Biochemist: The target is a post-transcriptional regulator from the Terrabacteria group, or possibly one domain of it: MDFEFSSKEELYQRVKPALRAKAMELKRLGYSHIKENDVWNYLIETKWCKAHDLMLSDIVNDILRANNEKIDMYLKEKLNGDRTQYFDKNLEIL

The starting design is an 85-residue minibinder: MMNFKLKLPDDVKSEEEVWKAFDKEWEKIMKVFQRFLDRFRAEISSSSSSSSSEEELEEIRDAALELRKALQEYVKERIEELKKR

Predicted structure:
Amino acid sequence: MDFEFSSKEELYQRVKPALRAKAMELKRLGYSHIKENDVWNYLIETKWCKAHDLMLSDIVNDILRANNEKIDMYLKEKLNGDRTQYFDKNLEIL
Amino acid sequence: MMNFKLKLPDDVKSEEEVWKAFDKEWEKIMKVFQRFLDRFRAEISSSSSSSSSEEELEEIRDAALELRKALQEYVKERIEELKKR
């Protein structure tokens, strides 16, 4: 018999301490703009959306080993997407 | 659709066996945290700011303890759900 989390919100609250530890590393390395929920959203959208049967240890491992530069790139694309998309359409003339 | 689970052995028969399964998962989690802590400590050594680094290391250890507690509470809640069935 498997135990399941009842919602994404429950899982977030249970693993929040791991997200906090990751955010401390990010802050030390110059990524102070990347917060706990940014790490969470990155993993949800890029890795966990296709996953099934993730163990608790897999989740914590993914949080603590997430690539800092990739998270930063993900955030930059998310925050600039609307503006960049508009400019990219104007540059498609080639 | 996303599924997050604590997987149990097929023949789990008691609350004690559930806690054994959790302890095995927790052991893996602690190894991951220890590797993270070692990496964090190595990153500190490339910096001259030493006094705040002991506080940061302690906060990371506290985070691991809080994680254990939160996950233990999760397991307790799931065991209680099973007892009500």

Where do they meet?

Structural biologist: The binder's strand pairs with target strands around F3, F5 and L54. Its two helices cover a hydrophobic surface including target P17, A21, M24, V60 and L64, edged by charged residues. Every structure here is predicted, and every verdict on binding is computed from those structures rather than measured.

Biochemist: What does the first step, F4V/E43V/A63E, do to affinity?

Structural biologist: It raises predicted affinity, so this design becomes the incumbent, on which further mutations are made. Binder E63 takes over from E66 in a salt bridge to target R20. V4 loses target W48 but keeps its strand pairing and other hydrophobic contacts, while V43 still touches target L29. No single mutation can be credited.

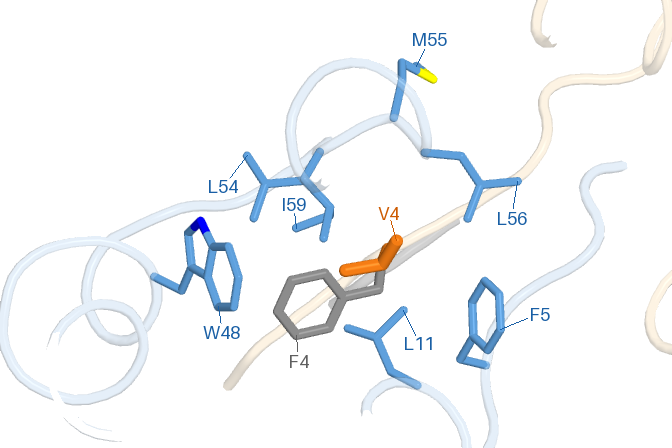
F4V beside target F5, L11, W48, L54 and I59, with the old side chain gray, the new orange and target residues blue. These views use one predicted model apiece and draw its polar contacts as dashes; the text counts only contacts that most of the models share.

Biochemist: Is binding better after F36R/R78M, or not?

Structural biologist: No, it's predicted to be worse, so the incumbent stays. Binder R36 pairs with target E25, but gives up the ring's contact with target A21 and puts positive charge near target K22. M78 loses the salt bridge to target E10. Either change could hurt.

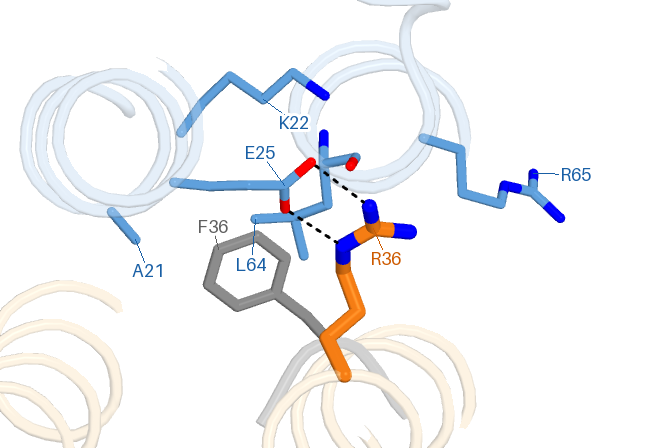
F36R beside target A21, K22, E25 and L64.

Biochemist: After N3K/V32P/V43E, does it bind more or less avidly?

Structural biologist: Far less avidly, the prediction says. Binder V32 rests against target V60, N61 and L64, whereas proline keeps only N61 and probably strains the helix. New salt bridges from K3 to target E4 and from E43 to target R28 don't rescue it.

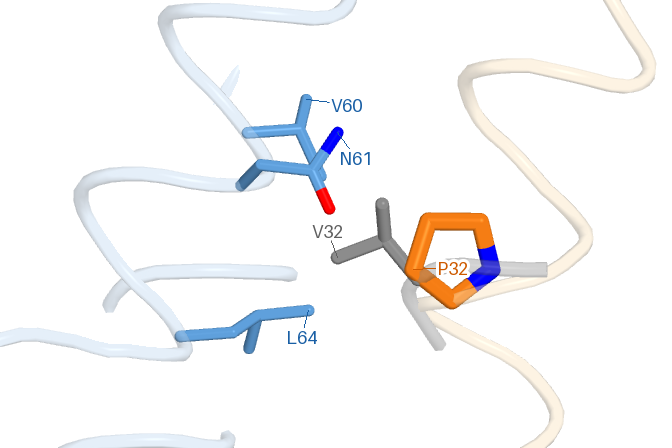
V32P beside target V60, N61 and L64.

Biochemist: What does E25S/L67M/R78L do to affinity?

Structural biologist: It reduces predicted affinity. Binder E25 hydrogen-bonds to the backbone of target L56 and S57, which serine is apparently too short to reach. L78 forfeits the salt bridge to target E10, while M67 keeps leucine's partners. I suspect the polar losses.

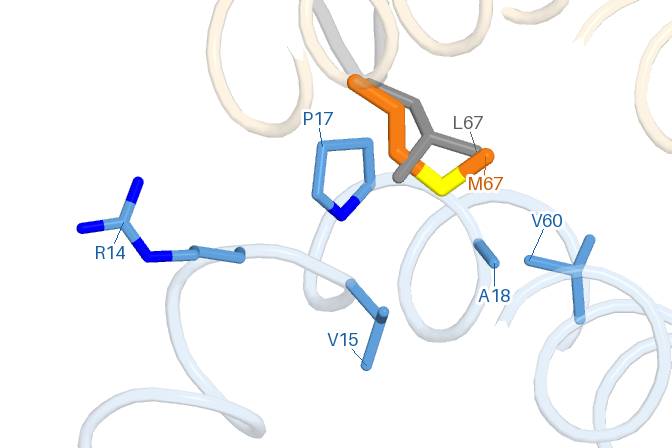
L67M beside target V15, P17 and V60.

Biochemist: Is binding better after I44W/V75Y?

Structural biologist: No, it's modelled as worse. Binder W44 lies more fully against target R28, but Y75 finds no steady partner, and backbone hydrogen bonds to target D2 and E4 disappear. The added bulk may disturb the fit along that strand.

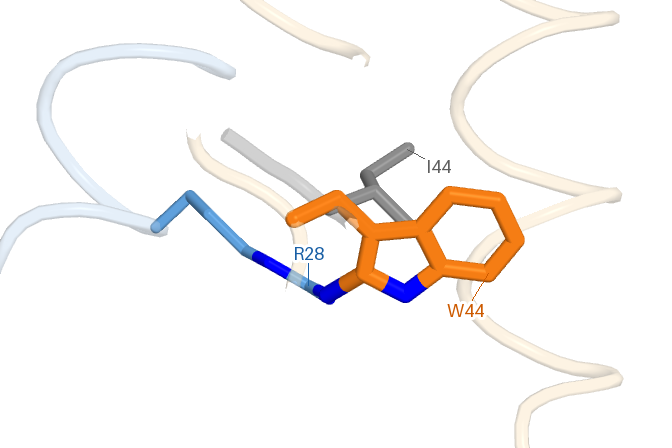
I44W beside target R28.

Biochemist: After F36S/V75Y, is binding tighter or weaker?

Structural biologist: Far weaker, by prediction. Binder S36 hydrogen-bonds to target E25 but abandons target A21, K22 and L64. Y75 now touches target L56. Since the previous step shares V75Y and suffers less, losing the F36 ring looks costly.

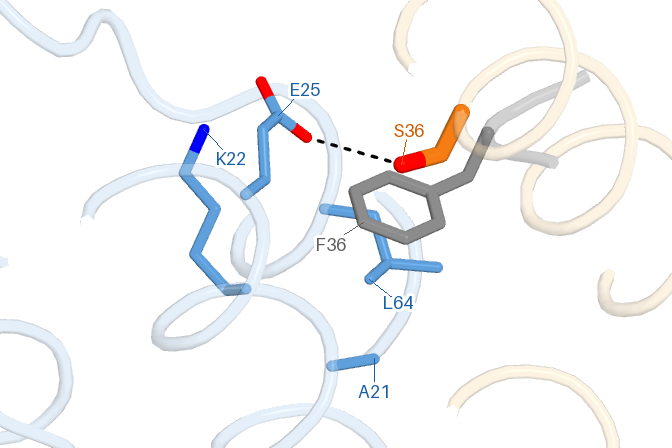
F36S beside target A21, K22, E25 and L64.

Biochemist: How does L6Y/F36V/E77W affect affinity?

Structural biologist: Predicted affinity falls sharply. Binder Y6 preserves the contacts with target F3, but V36 reaches only target L64, and W77 loses the salt bridge to target R14 without finding another partner. Hydrophobicity alone may be insufficient at position 36, though this step doesn't isolate it.

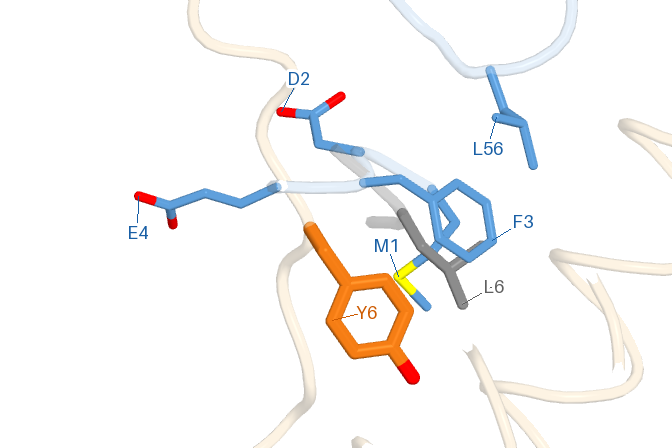
L6Y beside target D2, F3, E4 and L56.

Biochemist: Does F33G/L71F improve binding, or not?

Structural biologist: Predicted binding is about unchanged, so neither mutation is kept. Removing the binder's F33 ring loses target A18, A21 and V60, while F71 settles against target R14, V15, L56 and V60. One ring may compensate for the other.

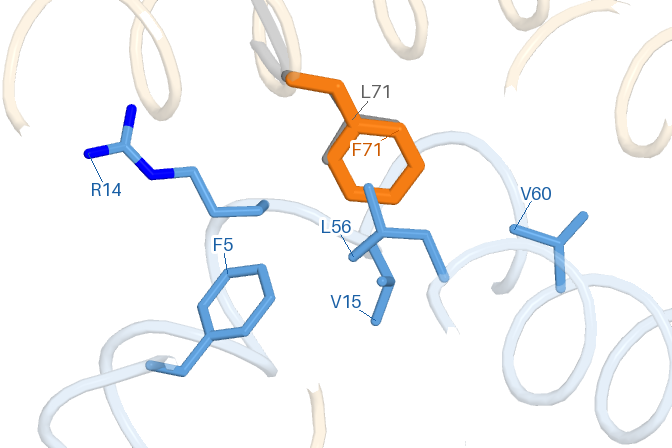
L71F beside target R14, V15, L56 and V60.

Biochemist: With N3P/L67I, does it bind more or less avidly?

Structural biologist: Less avidly, in the model. Binder P3 loses the backbone hydrogen bond with target L54, plausibly because proline lacks an amide hydrogen and suits strands poorly. I67 keeps target P17 but trades V15 and V60 for A18.

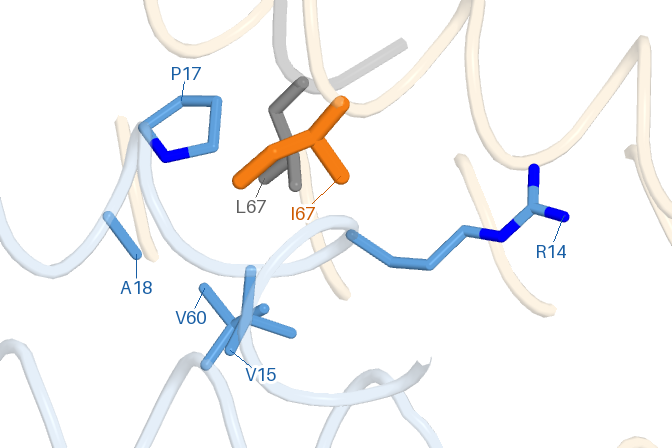
L67I beside target V15, P17, A18 and V60.

Biochemist: What does M2G/V18I do to affinity?

Structural biologist: It leaves predicted affinity about the same, and the incumbent stands. Binder G2 loses methionine's contacts with target L11 and I44 and only grazes W48. Binder M1 moves onto that tryptophan, perhaps compensating, and I18 still meets target F3.

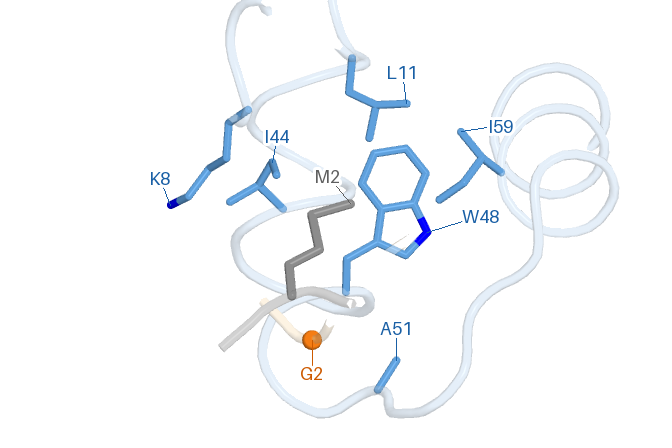
M2G beside target L11, I44, W48 and A51.

Biochemist: Is binding better after E59H/E63D/L82Q?

Structural biologist: No, it's computed to be much the same, so none carries forward. Binder D63 retains the salt bridge to target R20, H59 stays against target M24, and Q82 against target M1 and F3. Those preserved contacts may explain the tolerance.

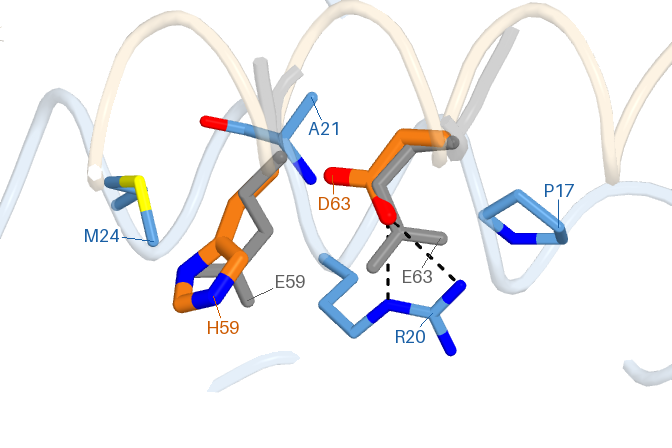
E63D and E59H beside target P17, R20, A21 and M24.

Biochemist: After N3R/Y74W, does it bind more or less avidly?

Structural biologist: More avidly, by prediction, and this becomes the incumbent. Binder R3 keeps its backbone bond to target L54, adds one to H52 and forms a salt bridge with target E4. Binder K5 also gains a backbone bond to target L56. W74 loses tyrosine's hydrogen bonds but still lies against target F3, E4, F5 and R14. Extended strand pairing is a plausible cause, although the larger ring may contribute.

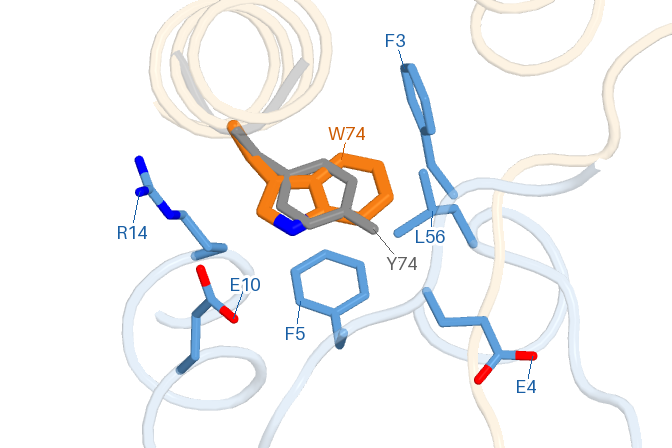
Y74W beside target F3, E4, F5 and R14.

Biochemist: What happens to affinity with M2W/E25V/F36W?

Structural biologist: It's predicted to drop. Binder W2 adds contacts with target K8 and L11, and W36 keeps most of phenylalanine's partners. But V25 loses the hydrogen bonds to target L56 and S57, as serine does, which makes it my main suspect.

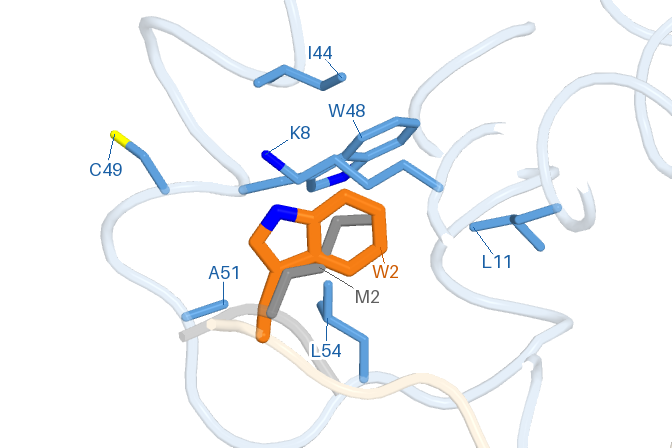
M2W beside target K8, L11, I44, W48 and L54.

Biochemist: Does V4K/E56N/E63D make binding better?

Structural biologist: No, it's expected to be worse. Binder K4 keeps valine's contacts but brings a charge among target F5, L11, L54 and I59. N56 loses the salt bridge to target R28. Both are likelier culprits than E63D, which appears in an earlier neutral step.

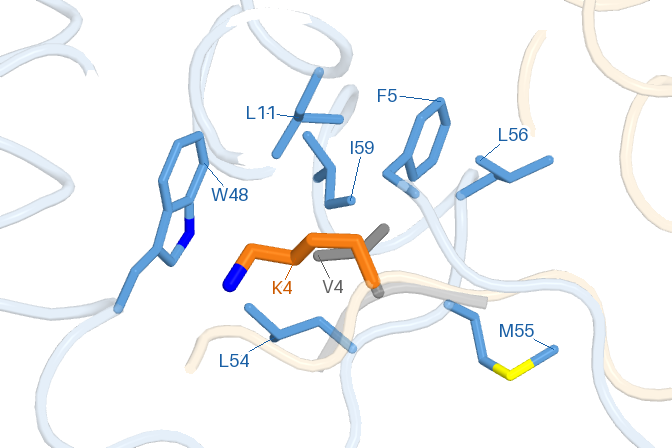
V4K beside target F5, L11, L54 and I59.

Biochemist: After P9Y/E25K/F40Y, is binding tighter or weaker?

Structural biologist: Weaker, in the prediction. Binder Y9 gains a backbone bond with target M1, and Y40 adds contact with target M24. K25, however, loses the hydrogen bonds to target L56 and S57. Lysine's side chain cannot accept them as glutamate's does, which may outweigh the gains.

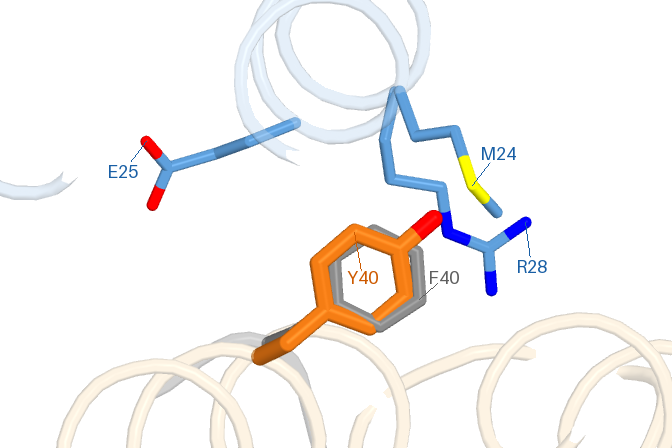
F40Y beside target M24, E25 and R28.

Biochemist: What does E63D/L82A do to affinity?

Structural biologist: Predicted affinity hardly moves, so the incumbent stays. Binder D63 again holds target R20, while A82 loses target F3 and only brushes M1. Leucine there seems dispensable, unless aspartate's added contact with target A21 offsets its loss.

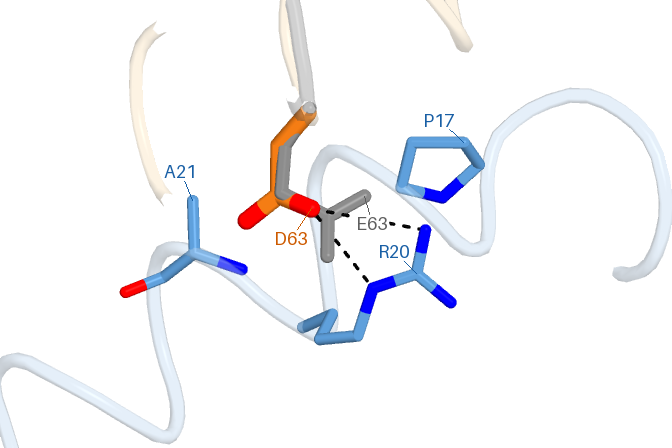
E63D beside target P17, R20 and A21.

Biochemist: Which design comes out best overall?

Structural biologist: The one carrying N3R/F4V/E43V/A63E/Y74W. It is predicted to bind far better than the start, with a confidently modelled interface: MMRVKLKLPDDVKSEEEVWKAFDKEWEKIMKVFQRFLDRFRAVISSSSSSSSSEEELEEIRDEALELRKALQEWVKERIEELKKR

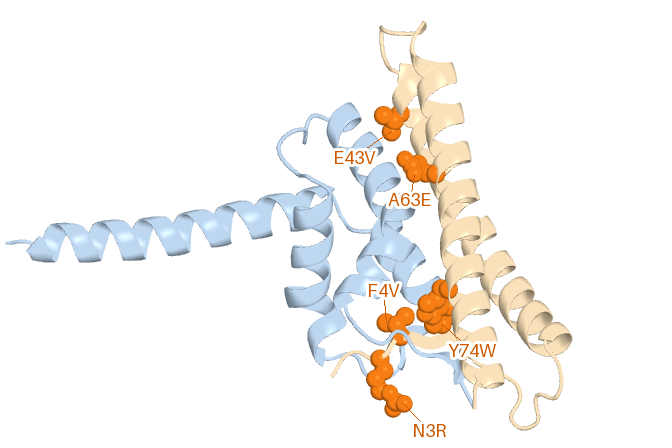
The final complex, with the target pale blue, the binder pale orange and side chains that differ from the start as orange spheres.

Biochemist: So what does this target want from a binder?

Structural biologist: The mutations come in groups, so individual preferences are inferences. The predictions favor a well-paired strand at binder positions 3 to 6, with arginine at 3 near target E4 and a hydrophobic residue such as valine at 4.

On the binder's helices, they favor glutamate at 25 for the backbone of target L56 and S57, valine at 32, phenylalanine at 36 and leucine at 67 for the hydrophobic surface, and a large aromatic at 74. Around the edge, they favor complementary charges: acids at 56, 63 and 77 facing target R28, R20 and R14, and arginine at 78 facing target E10. Binder positions 2, 59 and 82 look more forgiving.

They argue against proline in the strand or mid-helix, a charge at position 4, and replacing binder E25 or F36, even when the altered design gains contacts elsewhere.